Editing a minibinder against lactoylglutathione lyase

Our target was lactoylglutathione lyase from Actinomycetes.

Here is its sequence: MKLAHAPMTQLAWVVEDIEMAEKELATGLAGVRWTRLESVHFGPEGSTYRGAPADFVAHISLGYVGELQLELIQPVRGESIYSEFLFEHGPGLHHACWEVDDIATALGDLTPVQAGSMAGGDLEFAYVDLGLPGIPLAEFVRVGPGMRAFFNSLKETS

And here is the minibinder we started from: MSELIAKVKVLRITEDSPYITVRVSDPTGDELTDILRKLFRLEGVPDDEVDRRAEEAAREAIEEAR

Computed backbone of the complex, before any changes:
């Protein structure tokens, strides 16, 4: 498995109510600052869902514990791996994420269940089922310099 | 101050709407402005406009919170 040398950089939950989830995790993780991006659209020109052009909207919230990114995802409309999860399982831990230099290399022969890019390709992502116990999906991301700067800005400063 | 809210035009990040709402829990004004600068750079806003637009959006968010 090529993940042995890639850092795990994110844990992500799918939730029914992102504002409530932010508060519940903040209680347990004292002082997590959340940055919520509401109504993020993953559209057909940039994303795929189960082999077809994607068309879904989610609220996304990001916070940090040290260098680990926490992500909360509330599906809002359209079909996605997030809406599937919520329907089949209710809210819960949805994926772990590894940063890679190249998505295609990380995937090898695997076919992602959802994939895409945003910000003109400055973020690329792909989700696969690796059969890991207790972790529904793995995500590979490639983070470009602009997206890196944005993520760094979300960490608390002194 | 517990939450600052900015509504920004971010075409490169979303395809359905020209705007997303950015909500940040308990930031300083400087922290919000820095987040917005980075977001506008992702949008492709020219470097000589990033500071002005980020400062304007942060100022509006602070005023709305009063």
């Amino acid at each position: 498995m090529k993940l042995a040398h890639a850092p795990m950089t994110q844990l992500a939950w799918v939730v029914e109510d992102i504002e409530m989830a932010e508060k519940e995790l903040a209680t347990g993780l004292a002082g997590v600052r959340w940055t919520r991006l509401e109504s993020v659209h993953f559209g057909p020109e940039g994303s795929t869902y189960r082999g077809a052009p994607a068309d879904f909207v989610a609220h996304i919230s990001l916070g940090y514990v040290g260098e680990l990114q926490l992500e909360l995802i509330q599906p809002v409309r359209g079909e996605s791996i997030y809406s599937e999860f919520l329907f089949e399982h209710g809210p819960g831990l949805h994926h772990a994420c590894w940063e890679v230099d190249d998505i295609a290399t990380a995937l090898g022969d695997l076919t992602p269940v959802q994939a895409g890019s945003m910000a003109g390709g400055d973020l690329e992502f792909a989700y696969v089922d690796l059969g890991l116990p207790g972790i529904p999906l793995a995500e590979f991301v490639r983070v470009g310099p602009g997206m890196r700067a944005f993520f760094n800005s979300l960490k608390e400063t002194s | 101050m517990s939450e600052l809210i900015a509504k920004v035009k971010v075409l490169r990040i979303t395809e359905d709407s020209p705007y997303i709402t950015v909500r940040v829990s308990d930031p300083t004004g400087d922290e919000l402005t820095d987040i917005l600068r980075k977001l506008f750079r992702l949008e492709g806003v020219p470097d000589d406009e990033v500071d002005r637009r980020a400062e304007e959006a942060a100022r509006e968010a602070i005023e709305e919170a009063r």

All the structures were modeled, and every effect on binding is a computed estimate that no experiment has tested.

Round one made two binder edits, R23A and L42Q. R23, on the second strand, paired backbones with target R36 and formed a salt bridge with target E38. L42, on the first helix, lay against target D122, G146, M147 and F150. The variant was predicted to fall far short of the parent sequence, meaning the best design so far, and had no reliable pose. Losing the salt bridge or making a greasy contact polar could each have been responsible.

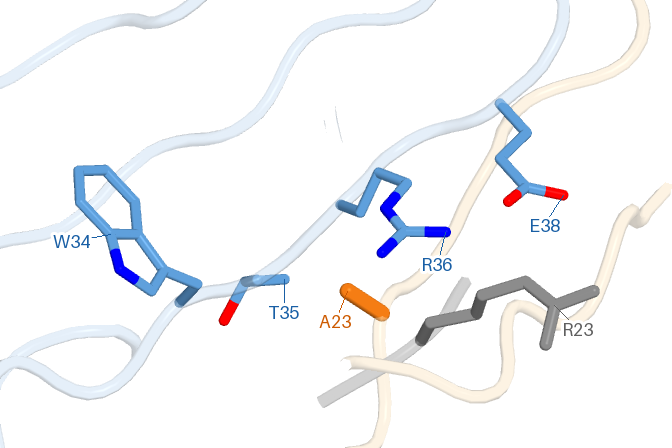
R23A overlaid on the parent pose near target R36 and E38, with the old side chain gray, the new one orange and target residues blue. Only one of the repeated predictions is pictured each time, with dashes for its possible hydrogen bonds; the text goes by what most predictions agree on, which may be fewer bonds.

Round two combined L39F and L42R, replacing two helix leucines that both touched target F150. This variant was expected to bind far less tightly than the parent sequence. It could not be placed with confidence, perhaps because of the added bulk, or the charge beside a hydrophobic patch.

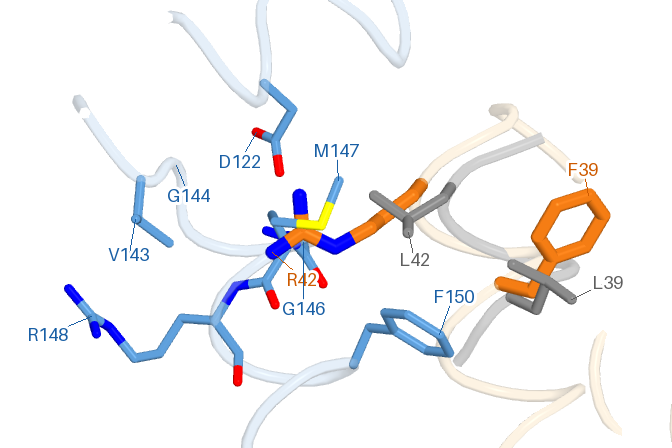
L39F and L42R overlaid on the parent pose, near target D122, M147 and F150.

Round three brought T21Y and I35V. Binder T21 paired backbones with target E38, while I35, on the binder's helix, rested against target S153 and L154. Relative to the parent sequence, the pair was predicted to bind far worse. No clear pose emerged. A large ring may have crowded the strand, or valine may have left a gap under the helix.

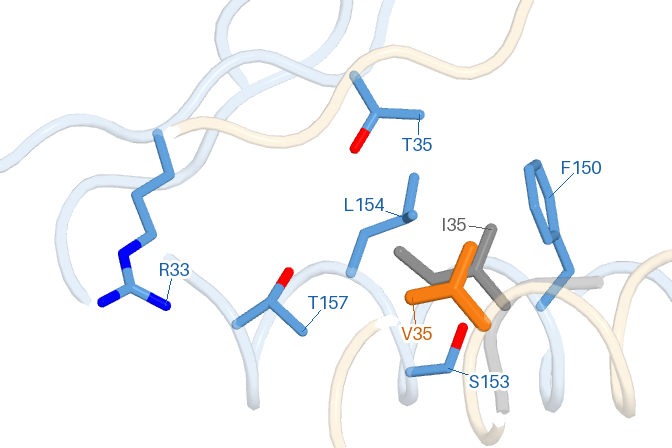
I35V among target F150, S153 and L154.

Round four tried V22F and V24T on the binder's second strand, where V22 touched target L37 and V24 touched target R33 and T35. The edits yielded a binder predicted to grip less firmly than the parent sequence. The pose moved, with F22 now on target T35 and T24 just grazing target R33. Binder T21 switched backbone partners from target E38 to R36, and binder Y19 took its place. The strand had apparently slipped by two residues, possibly to accommodate the ring.

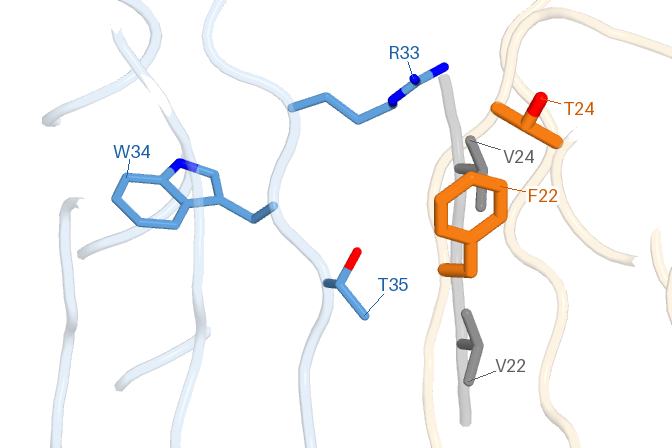
V22F and V24T near target R33, W34 and T35, with the old binder overlaid on the new pose.

Round five was D34T, at a helix position that only brushed target S153. On assessment, the binder was predicted to underperform the parent sequence. Threonine brushed the same serine, and binder S25 gained a hydrogen bond to target R33, so the contacts did not explain the loss.

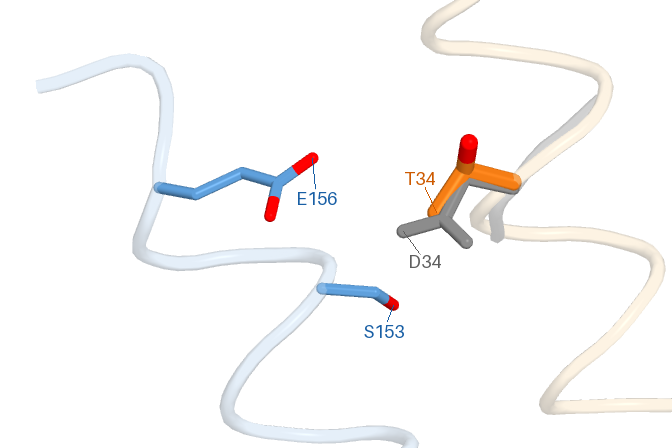
D34T beside target S153 and E156.

Round six was I20R, replacing a strand isoleucine that leaned on target L37. The variant was expected to bind much less tightly than the parent sequence, and its placement was uncertain. A long, charged side chain was probably a poor partner for that nonpolar spot.

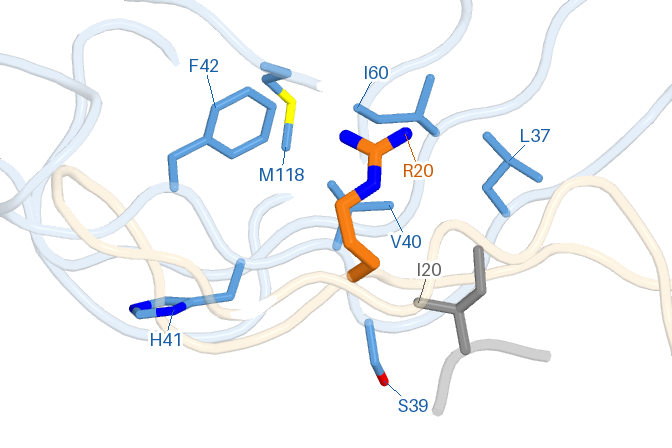
I20R overlaid on the parent pose, near target L37, V40 and M118.

Round seven joined E15M with L42Y. E15, in a binder loop, touched target H41 and G43 and hydrogen-bonded to the backbone of G46; binder L42 sat by target M147 and F150. Relative to the parent sequence, predicted binding was far worse, with no trustworthy pose. Glutamine, arginine and tyrosine had now all fared badly at position 42, suggesting a preference for leucine, although each came with a second edit.

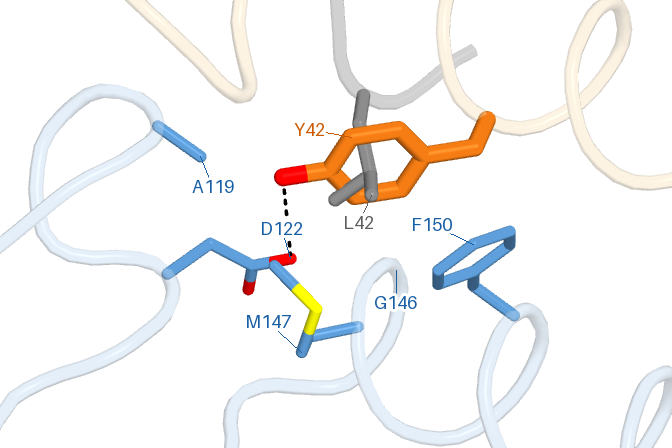
L42Y among target D122, G146, M147 and F150.

Round eight made R12E and E31L. Binder R12 lay against target A119 and hydrogen-bonded to its backbone, while binder E31 had a salt bridge to target R33 and a hydrogen bond to T157. The resulting binder had a far weaker modeled grip than the parent sequence. It found no convincing pose, and either the charge reversal or the loss of glutamate's polar contacts might have been the cause.

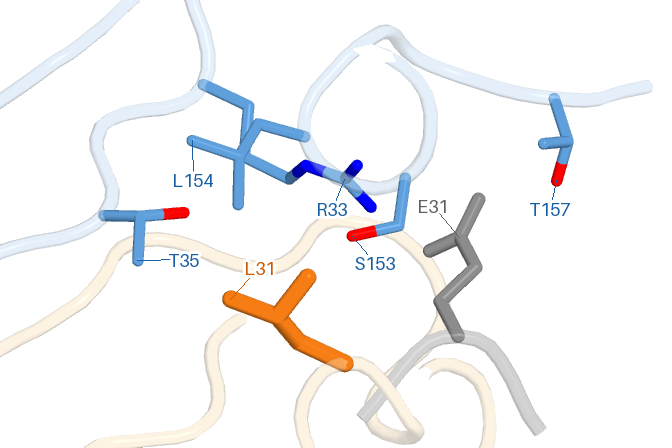
E31L overlaid on the parent pose, near target R33 and T157.

Round nine was S17E, at a binder loop position with no lasting target contact. This binder was predicted to outperform the parent sequence, and the edit was carried forward. The glutamate only grazed target S39, but binder E15 gained a backbone-to-backbone hydrogen bond with target H41, while binder D16 lost its salt bridge to target R77. The benefit was probably indirect, from the loop settling differently.

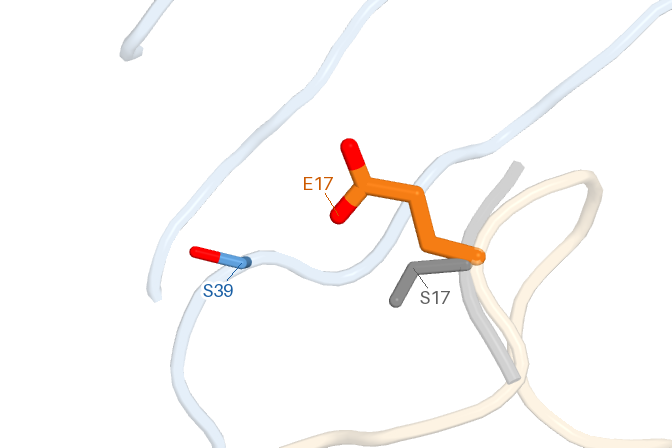
S17E beside target S39.

Round ten applied D26G to that new parent. D26, in the loop after the binder's second strand, had no persistent target contact. The variant was expected to bind far less tightly than the parent sequence. Glycine made no steady contact either, yet binder R12 lost its hold on target A119. Glycine frees the backbone, so the edit may have loosened the binder's own structure.

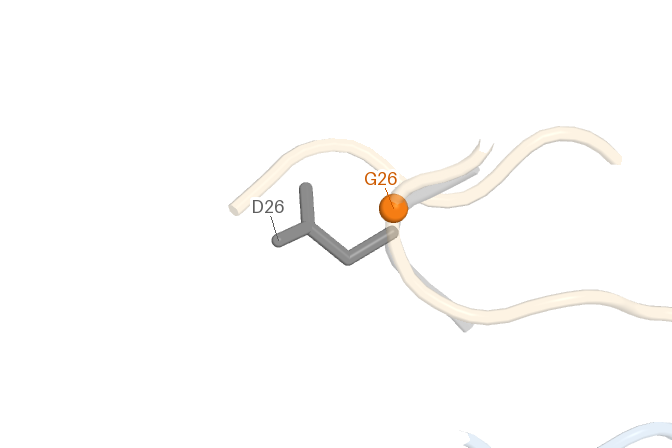
D26G, with no target residue near enough to draw.

Round eleven combined S25Q with D26G. Binder S25 hydrogen-bonded to the backbone of target W34 through both its backbone and its side chain, while its neighbor D26 had no regular target partner. Relative to the parent sequence, the pair was computed to bind far worse, and no dependable pose was found. Given the previous round, the glycine could have been enough to explain that.

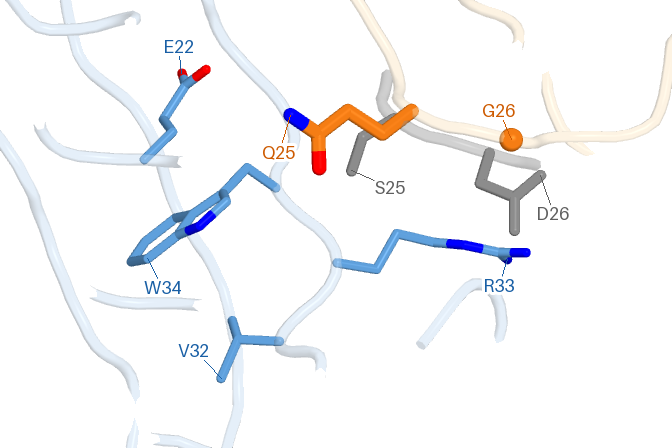
S25Q and D26G, with target V32, R33 and W34.

Round twelve tried R12Y and E31S, returning to the arginine that held target A119 and the glutamate that reached target R33 and T157. These yielded a binder predicted to grip far less firmly than the parent sequence. Tyrosine lay against target A119 and G120 without the old hydrogen bonds, and serine scarcely reached T157. Binder E15 also lost its backbone bond to target H41 and its contacts with G43. Weaker anchoring of the loop was a plausible cause, though the edits were not separated.

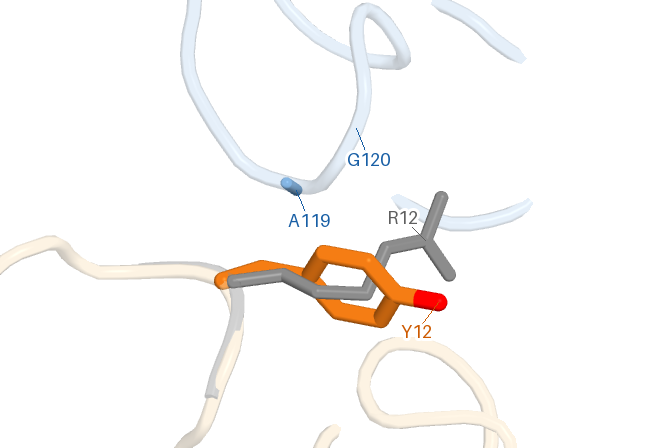
R12Y beside target A119 and G120.

Round thirteen made E3W and V24N. E3, on the binder's first strand, skimmed target R36, and binder V24 rested on target R33. The assessment predicted a binder far behind the parent sequence, with no settled pose. Tryptophan's bulk, or asparagine's poor fit to strand geometry, may have disturbed the binder's sheet.

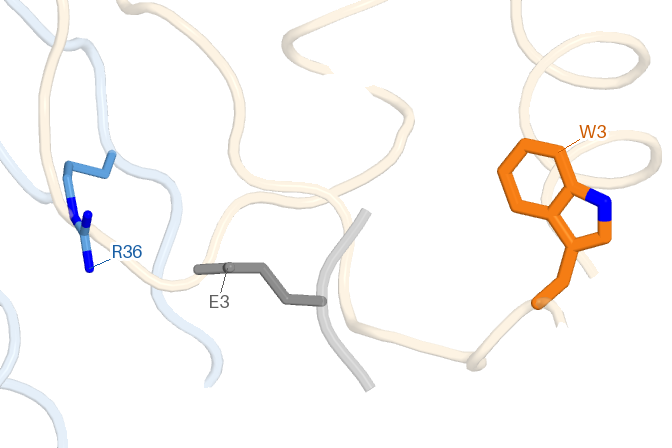
E3W overlaid on the parent pose, near target R36.

Round fourteen paired S25Q with E31Q, changing the serine bonded to target W34 and the glutamate bonded to target R33 and T157. The variant was expected to bind more tightly than the parent sequence, and both edits were kept alongside S17E. Binder Q31 hydrogen-bonded to the backbone of target S153, while Q25 only brushed target R33 and W34. Binder I20 gained contact with target V40, though binder V24 left target R33 and binder K38 left target S153. The binder may have seated itself better overall, but neither edit could be credited alone.

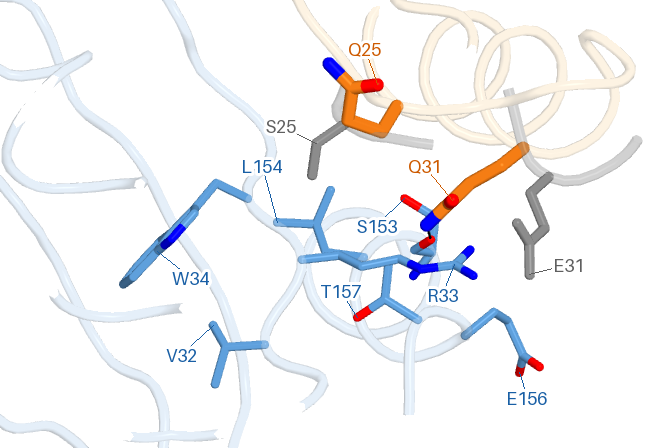
S25Q and E31Q, with target R33, W34, S153 and T157.

Round fifteen tested R12G and I35V. Binder R12 still held target A119, and I35 now touched target F150, S153 and L154. Relative to the parent sequence, modeled binding was far worse. Glycine kept only the backbone-to-backbone bond with target A119, and valine kept only target L154. Both smaller residues gave up packing, which likely accounted for the drop.

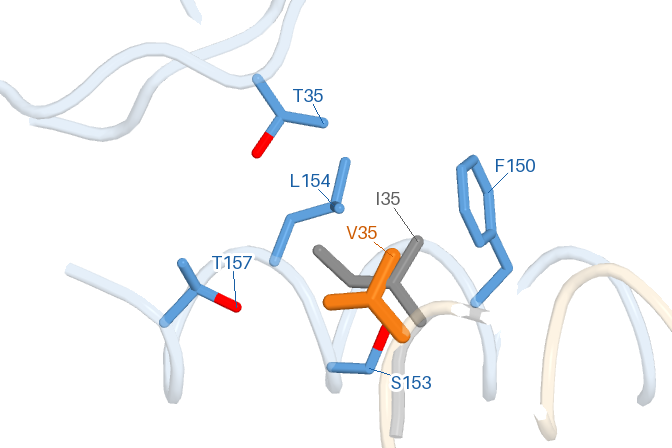
I35V near target F150, S153 and L154.

Round sixteen put R12G together with D26G, removing one side chain that lay on target A119 and another without a steady target partner. That gave a binder expected to grip much less firmly than the parent sequence. Its pose was unresolved, and two new glycines may have left the loops too flexible.

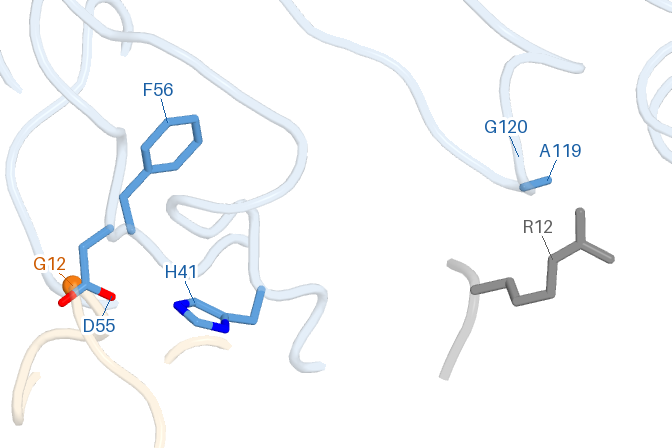
R12G overlaid on the parent pose, near target H41, A119 and G120.

Round seventeen took L39F alone, at the helix leucine touching target F150. Once assessed, it was predicted to underperform the parent sequence. The ring kept that contact and also reached target L37, so the contacts offered no clear explanation. Perhaps the space suited leucine better than a larger, rigid ring.

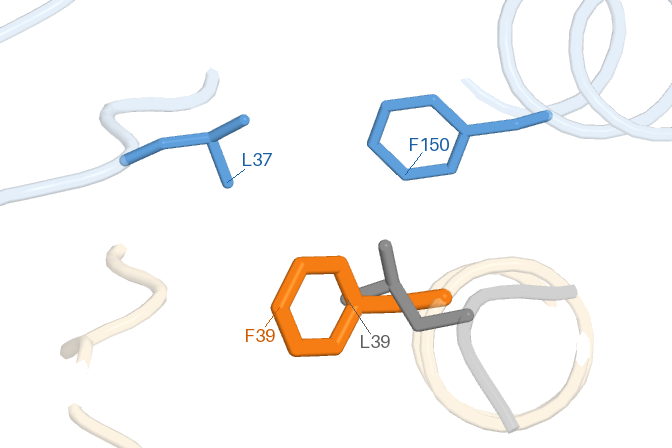
L39F with target L37 and F150.

Round eighteen repeated D26G on the current parent, where the aspartate still lacked a stable target contact. The variant was expected to bind far less tightly than the parent sequence, and this time it could not be reliably positioned. That again pointed to a role in holding the binder's shape.

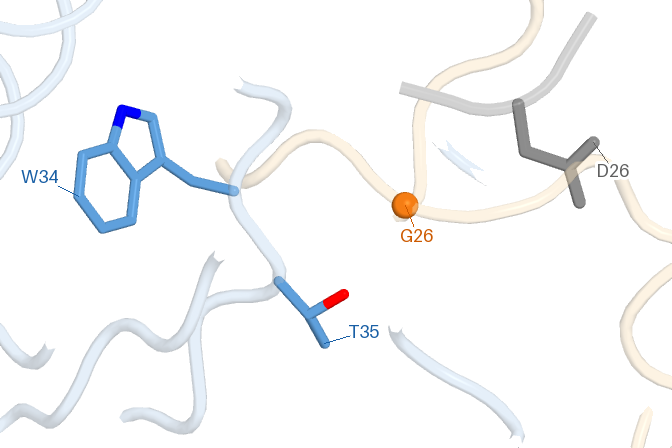
D26G overlaid on the parent pose, with target W34 and T35.

Round nineteen made R23K and D34V. Binder R23 lay against target R36 and E38, forming a salt bridge with the latter, and binder D34 lightly touched target S153. Relative to the parent sequence, the pair was predicted to bind far worse, with no credible pose. Lysine kept the charge, so arginine's shape may have mattered, or valine, branched like the earlier threonine, may have suited the helix poorly.

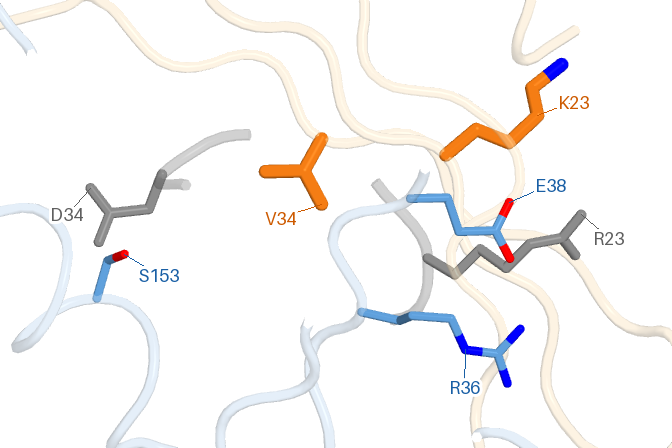
R23K and D34V overlaid on the parent pose, with target R36, E38 and S153.

The best design, then, came from round fourteen. It carried S17E, S25Q and E31Q, had a confidently modeled interface, and was predicted to bind far better than the starting design.

Here is its sequence: MSELIAKVKVLRITEDEPYITVRVQDPTGDQLTDILRKLFRLEGVPDDEVDRRAEEAAREAIEEAR

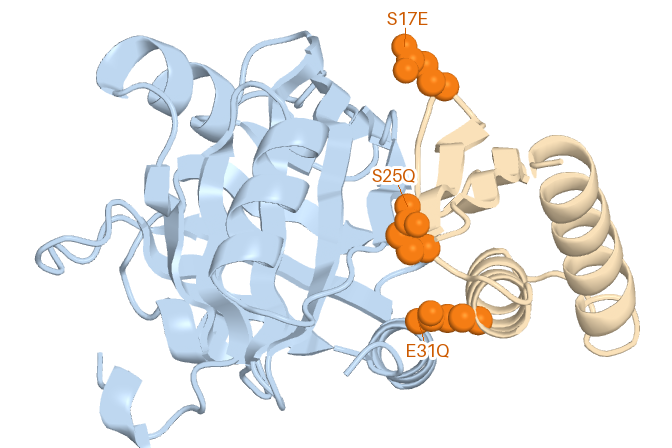
The final complex, with the target pale blue, the binder pale orange and the side chains from S17E, S25Q and E31Q as orange spheres.

So what did this target want? The predictions favored a binder strand pairing with the target's own, T21 with target E38 and R23 with target R36, the arginine also forming a salt bridge to E38. Nonpolar binder I20 and V22 covered target L37. They also favored a helix presenting aliphatic I35, L39 and L42, along with K38, to the patch around target F150. In the binder's loop, they favored R12 against target A119, hydrogen bonds from T14, E15 and D16 to target H41, and glutamate at 17. Glutamines at binder positions 25 and 31 were favored as a pair.

Single edits argued against arginine at binder position 20, phenylalanine at 39, threonine at 34 and glycine at 26, the last two a reminder that residues with little target contact can still matter. With less certainty, since the edits came in pairs, the predictions also favored leaving R12 and R23 alone and avoiding bulky rings at 21 and 22, a shorter side chain at 35, and polar or larger ones at 42.